Interviewer: How does a small protein grip a surface that mixes greasy side chains with exposed backbone and acidic groups? That is the problem posed by this site on an antibiotic biosynthesis monooxygenase from Gammaproteobacteria.

The target: MITRIFEVEINPVLRTEFEHDFSNLALPATQATEGCLTVSIGKPTQWTPNTYLMISQWESVQSLINFAGENWGEAVIPDAMARYAAAYRVSHFENWPSDMAD

The starting binder, a 67-residue miniprotein: MDLFDLLEAFLRERFDVEVVPFTNGKRVLAATERDGRYTYFVGVNLVGEEEGRRRYTVTIVRLRNPQ

Structure prediction before any mutation:
Amino acid sequence: MITRIFEVEINPVLRTEFEHDFSNLALPATQATEGCLTVSIGKPTQWTPNTYLMISQWESVQSLINFAGENWGEAVIPDAMARYAAAYRVSHFENWPSDMAD
Amino acid sequence: MDLFDLLEAFLRERFDVEVVPFTNGKRVLAATERDGRYTYFVGVNLVGEEEGRRRYTVTIVRLRNPQ
């Protein structure tokens, strides 16, 4: 299982429009992807005032390649939302074995 | 006609349908109920093709729209 972390810095002028589309378009559209197990989004804090987060869990590296392509370190963004991003970062982690939970 | 196109046409009979393209060329269907209460996001994935047979998966996520 692979964790993908997407962080995006958004111009504050666009905050309201972005938050609406992030929760109502990007989130559910990403969830509707083969091999995507979970998706969560996060809002900025005073320590990161304009940075939004999407954390997703994927069945495998192949699932990520199927979603993001061979260059899977790049962002995969709905076309309607591409104009919001000032800067973004994508990183991937292999999940740490958890306690023996269900 | 591919399965994505067939599902789009089928859903348009009873839903308000929008095609959602991504920057990498992938597409997802967004089908909103006529009363606006729910939107179904439908992902169609070709996962195999051999000797004239195609295998797909379809993933559906329902969003309750803000009122």

Designer: It has to cover the nonpolar patches while finding partners for the polar groups it buries. This binder approaches with four strands and a loop. All structures and outcomes here are computed, not measured.

Interviewer: The first trial puts phenylalanine in place of Val42, valine in place of Asn45 and tyrosine in place of Val61. The old residues, in order, graze the target's Ala32, rest on its Glu34, and cover its Gln31 and Ala32. Would this make the binder better?

Designer: Probably not; it looks unchanged. Tyr61 adds contact with target Pro28 and a hydrogen bond to Gln31, but Val45 loses touch and Phe42 stays peripheral. Gains and losses may cancel. We keep the starting design.

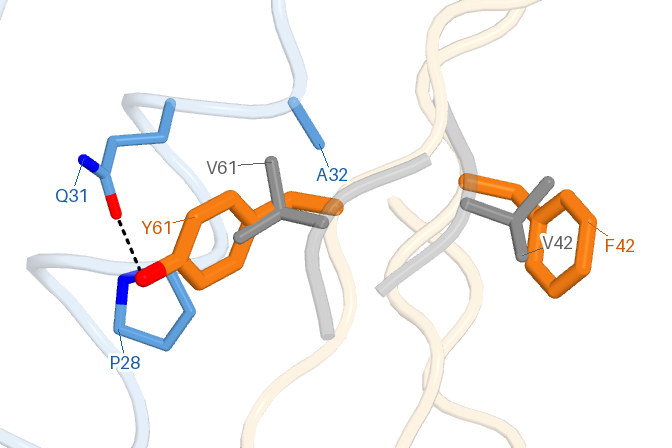
Tyr61 and Phe42 near target Pro28, Gln31 and Ala32, with old side chains gray, new ones orange and target residues blue. Each close-up shows one of several predicted models, with close polar atoms joined by dashes; the text goes by what most predictions agree on, which may be fewer bonds.

Interviewer: Leu63, on the binder's fourth strand, lies against the target's Asn24. Would lysine in its place help or hurt the interaction?

Designer: Help, by prediction. Lys63 hydrogen-bonds to that asparagine and also packs against target Pro28. Its hydrocarbon stem and polar tip seem to suit this mixed surface. This becomes the running best.

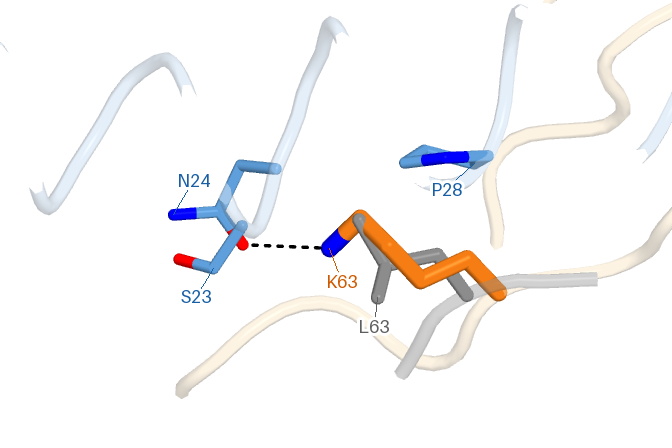
Lysine in place of Leu63, beside target Ser23, Asn24 and Pro28.

Interviewer: Take phenylalanine in place of Pro21, isoleucine in place of Phe22 and serine in place of Lys63. On the target, Pro21 pairs backbones with Asp79, Phe22 nestles among Ala29, Val76, Ile77 and Pro78, and Lys63 meets Asn24 and Pro28. How does recognition change?

Designer: Predicted recognition worsens sharply, and no reliable bound arrangement emerges. With three substitutions and no contacts to inspect, this trial cannot single out a cause.

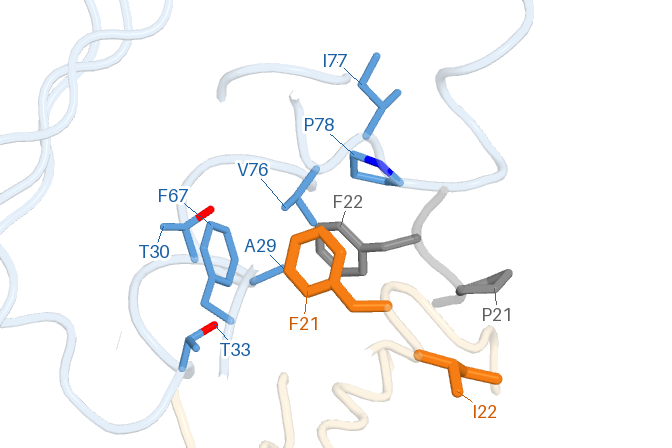
Phe21 and Ile22, shown with target Ala29, Phe67 and Val76 to Pro78.

Interviewer: Does isoleucine in place of Phe22 alone, within that same nonpolar cluster, give stronger binding than the running best?

Designer: No, predicted binding weakens greatly, again without a trustworthy complex. This substitution could account for the previous result by itself. Isoleucine is greasy too, so the ring's size and flat shape probably matter.

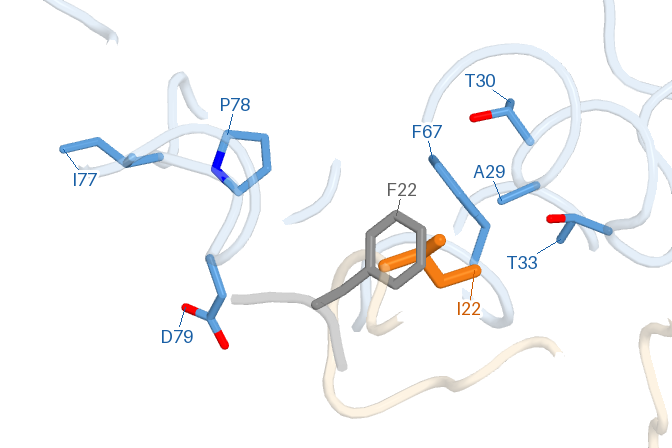
Isoleucine in place of Phe22, near target Ala29, Phe67, Ile77 and Pro78.

Interviewer: What's the likely effect of glycine in place of Pro21, alanine in place of Lys26 and tryptophan in place of Phe41? The originals touch the target at Asp79, at Phe67, and at Pro28 and Ala29, respectively.

Designer: Likely a loss in binding. Gly21 keeps the backbone bond and Trp41 adds target Leu25, but packing on Asp79 goes, Ala26 hardly reaches Phe67, and the binder's Val20 leaves Leu25. Lost packing or a floppier strand could be responsible.

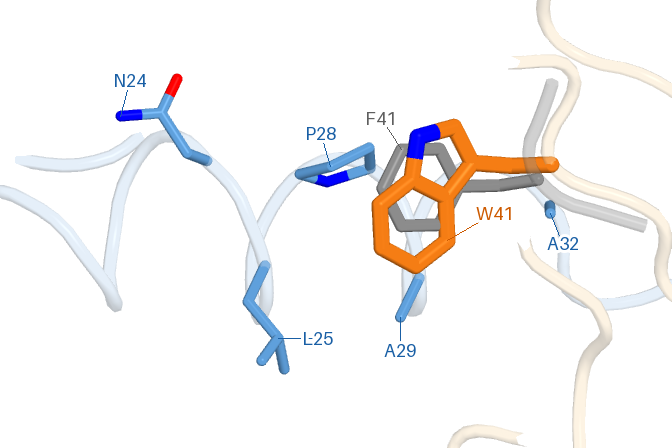
Tryptophan in place of Phe41, beside target Leu25, Pro28 and Ala29.

Interviewer: Would lysine in place of Pro21, which both touches and backbone-bonds to target Asp79, make the binder better?

Designer: Probably not; it looks unchanged. Lys21 keeps both contacts but forms no salt bridge with the aspartate. A backbone bond needs no particular side chain, which may explain the tolerance.

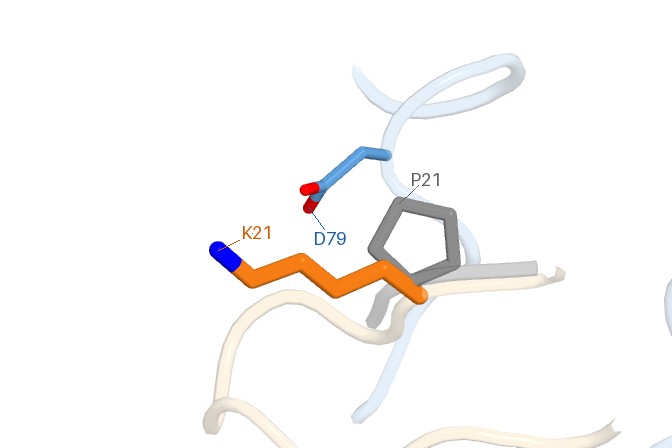
Lysine in place of Pro21, beside target Asp79.

Interviewer: Consider isoleucine in place of Thr23, tryptophan in place of Phe41 and isoleucine in place of Val42. Thr23, in a binder loop, hydrogen-bonds to target Ile77 and Asp79; Phe41 covers Pro28 and Ala29; Val42 skims Ala32. Help or hurt?

Designer: Hurt, and badly, in the prediction. Trp41 again adds target Leu25 and Ile42 makes no lasting contact, while Ile23 barely reaches Ile77 and loses all the threonine's hydrogen bonds. I suspect the missing hydroxyl and the disturbed backbone pairing, though that substitution isn't isolated.

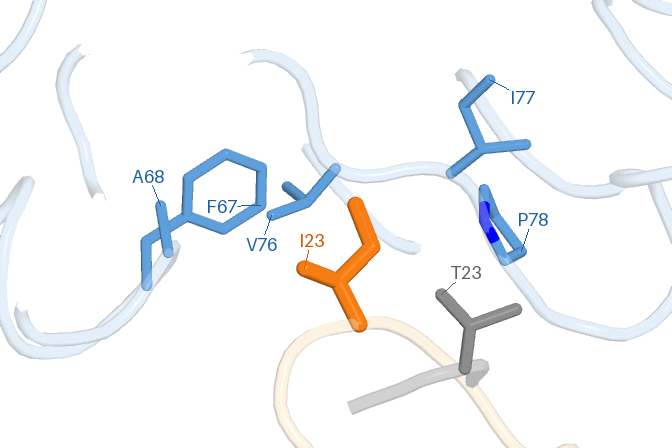
Isoleucine in place of Thr23 near target Val76, Ile77 and Pro78, with the old binder overlaid on the new pose.

Interviewer: Gly43, on the binder's third strand, only brushes target Ala32. How does aspartate in its place alter recognition?

Designer: Modelled recognition worsens. Asp43 touches target Thr33 and bonds to the backbone of Glu34, but the binder's Thr59 loses Thr33 and Lys63 loses its hydrogen bond. A side chain may crowd this spot, and a negative charge near Glu34 could add to the cost.

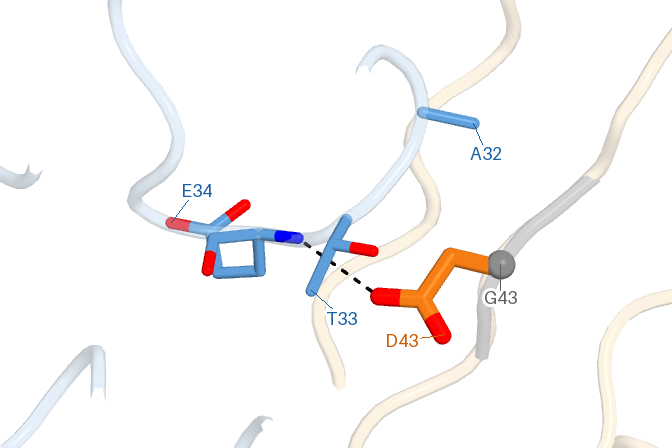
Aspartate in place of Gly43, beside target Ala32, Thr33 and Glu34.

Interviewer: Now take lysine in place of Phe22, asparagine in place of Phe41 and asparagine in place of Val61. Between them, the originals cover the target's Val76 to Pro78, Pro28, Ala29, Gln31 and Ala32. Does this beat the running best?

Designer: No, predicted binding falls steeply, with no dependable docking. Three nonpolar side chains turn polar at once, plausibly stripping the interface of its greasy center.

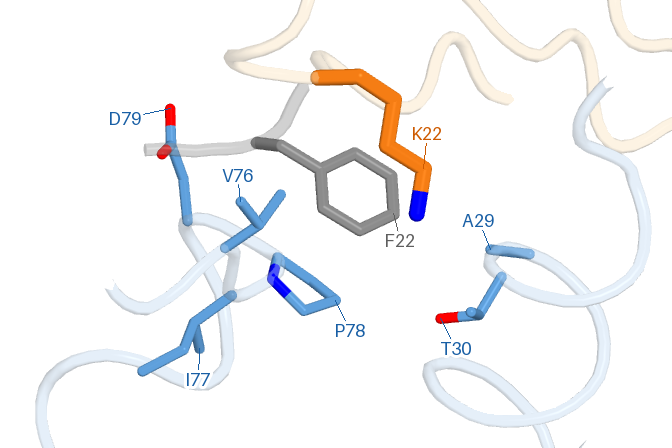
Lysine in place of Phe22 near target Ala29 and Val76 to Asp79, with the variant overlaid on the earlier design's pose.

Interviewer: What's the likely effect of just arginine in place of Phe22, the ring between target Ala29 and Val76 to Pro78?

Designer: Likely a large loss in binding, and the complex again can't be placed with confidence. Burying a charge there would be costly, but uncharged isoleucine also fares badly, so losing the ring's fit is the likelier common cause.

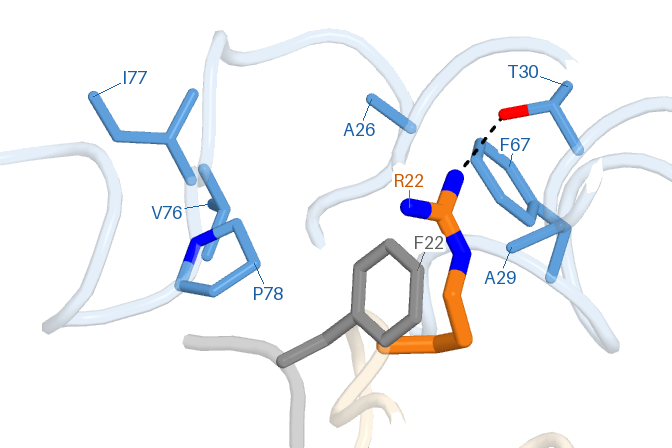
Arginine in place of Phe22, near target Ala29, Phe67, Val76 and Pro78.

Interviewer: Would valine in place of Phe41, leucine in place of Gly43 and serine in place of Lys63 make the binder better? The originals meet the target at Pro28 and Ala29, faintly at Ala32, and at Asn24 and Pro28.

Designer: Probably not; it looks worse. Leu43 packs on target Ala32, but Val41 keeps only Pro28 and Ser63 scarcely reaches Asn24. The binder's Thr57 also lets go of Glu34. Two shortened side chains and added bulk at position 43 may shift the sheet.

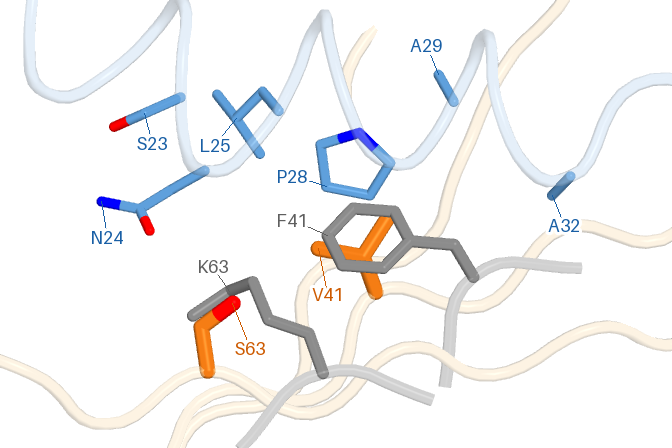
Val41 and Ser63, near target Asn24, Leu25, Pro28 and Ala29.

Interviewer: Would isoleucine in place of Val42 alone, in glancing contact with target Ala32, help or hurt?

Designer: Neither, really, as modelled. Ile42 is just as marginal a contact. That suggests the earlier large loss involving Ile42 comes from its companions, Ile23 and Trp41.

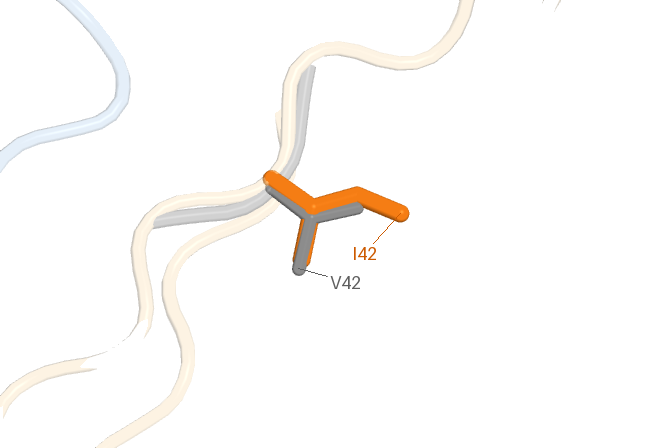
Isoleucine in place of Val42, with no target residue near enough to draw.

Interviewer: Thr57, on the binder's fourth strand, packs against target Glu34 and hydrogen-bonds to it. How does tyrosine in its place alter recognition?

Designer: Predicted recognition worsens greatly. Tyr57 still touches Glu34, but the hydrogen bond is gone. Both residues carry a hydroxyl, yet tyrosine holds it much farther from the backbone, presumably in the wrong place for the glutamate.

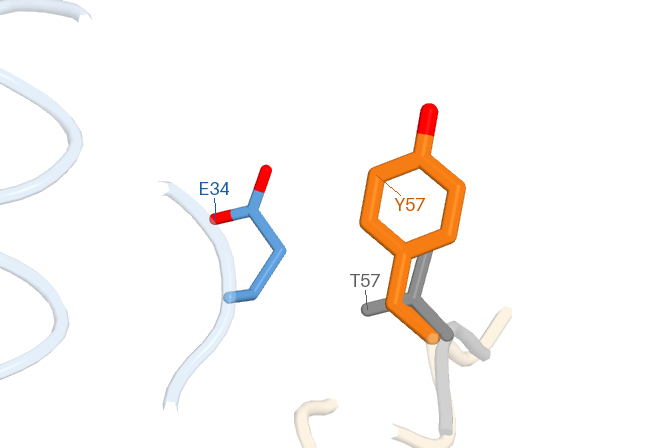
Tyrosine in place of Thr57, beside target Glu34.

Interviewer: Does histidine in place of Pro21, the backbone partner of target Asp79, strengthen binding?

Designer: No; expected binding roughly matches the running best. His21 preserves the bond and the packing, as lysine does, again suggesting that the backbone does the work.

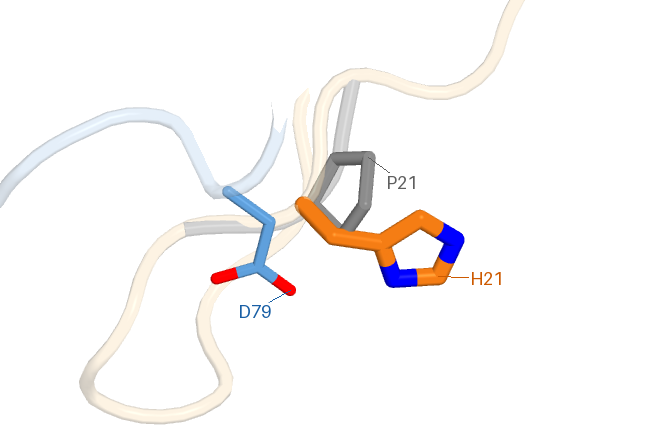
Histidine in place of Pro21, beside target Asp79.

Interviewer: In the running best, Asn45 on the third strand barely reaches target Glu34. What's the likely effect of arginine in its place?

Designer: Likely a gain in binding. Arg45 forms a salt bridge with Glu34 and packs on target Asn66, while the binder's Thr59 gains a bond to the Glu34 backbone. Arginine seems to supply reach and charge that asparagine and valine lack. It joins Lys63 in the running best.

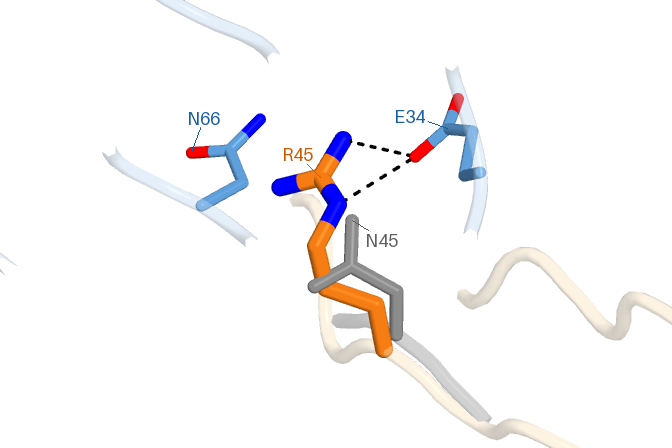
Arginine in place of Asn45, with target Glu34 and Asn66.

Interviewer: Would arginine in place of Pro21, still paired with target Asp79, make the binder better?

Designer: Probably not; it looks unchanged. Arg21 keeps the backbone bond and packing without forming a salt bridge. A nearby acid evidently doesn't guarantee an ion pair.

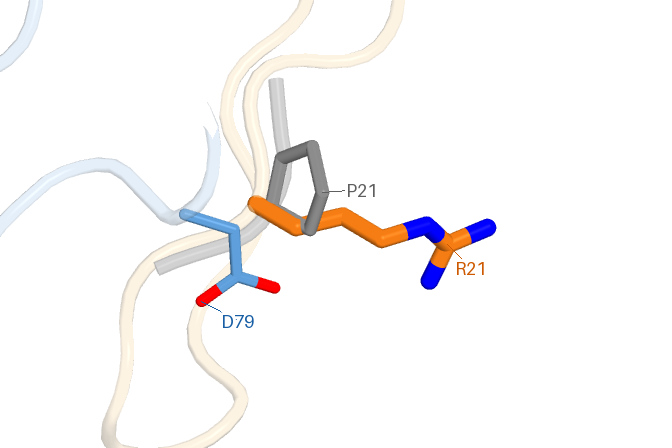
Arginine in place of Pro21, beside target Asp79.

Interviewer: Combine arginine in place of Pro21, arginine in place of Lys26 and valine in place of Thr59. Pro21 pairs with target Asp79, Lys26 leans on Phe67, and Thr59 covers Ala32 and Thr33 while bonding to the Glu34 backbone. Help or hurt?

Designer: Help, by prediction. Arg26 keeps target Phe67 and hydrogen-bonds to Thr33 and the backbones of Ala29 and Ala32. Val59 gives up its hydrogen bond but packs on Ala32 through Glu34, and Arg21 retains only the backbone bond. Since Arg21 alone changes little, the gain probably comes from Arg26, Val59 or both. All three are kept.

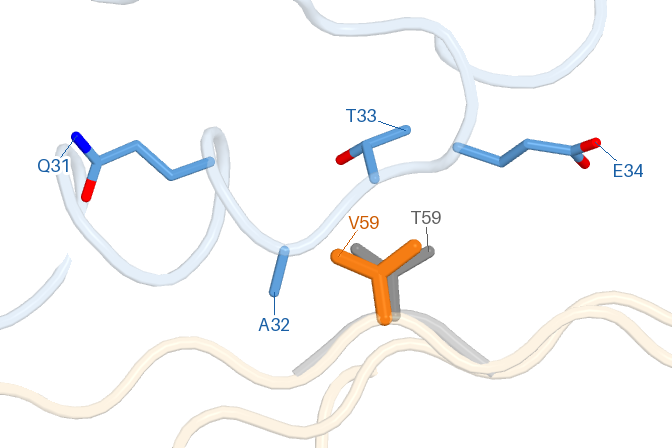
Valine in place of Thr59, against target Gln31, Ala32, Thr33 and Glu34.

Interviewer: Which design is best overall?

Designer: That one, carrying Arg21, Arg26, Arg45, Val59 and Lys63. Its modelled interface is confident, and it is predicted to bind far better than the starting design.

Its sequence: MDLFDLLEAFLRERFDVEVVRFTNGRRVLAATERDGRYTYFVGVRLVGEEEGRRRYTVVIVRKRNPQ

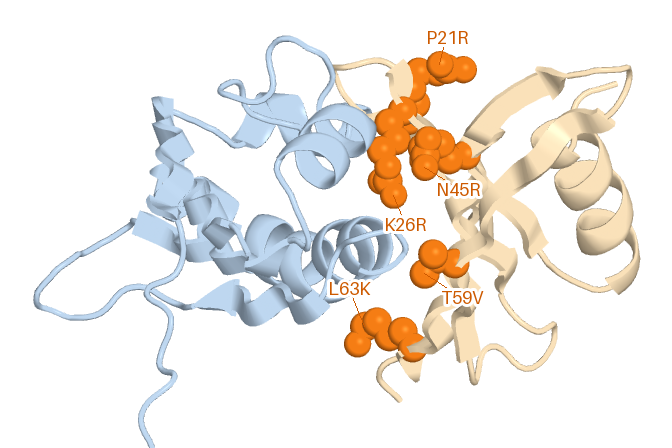
The final complex, target pale blue and binder pale orange, with side chains that differ from the start as orange spheres.

Interviewer: So what does this target want from a binder?

Designer: The predictions favor a nonpolar center ringed by well-placed hydrogen bond donors. Keep Phe22 against the target's Ala29 and Val76 to Pro78, and Thr57 bonded to its Glu34. Thr23, paired with the target's Ile77, and Phe41, over its Pro28 and Ala29, also look worth keeping, though neither is changed alone.

Long, basic side chains suit the rim: Arg45 for the target's Glu34, Lys63 for its Asn24, and probably Arg26, alongside Val59, for its Ala29 to Thr33 stretch. Position 21 accepts several side chains, and position 42 seems to contribute little. Avoid a branched or charged replacement at 22, tyrosine's bulk at 57, and aspartate, perhaps any sizeable side chain, at 43.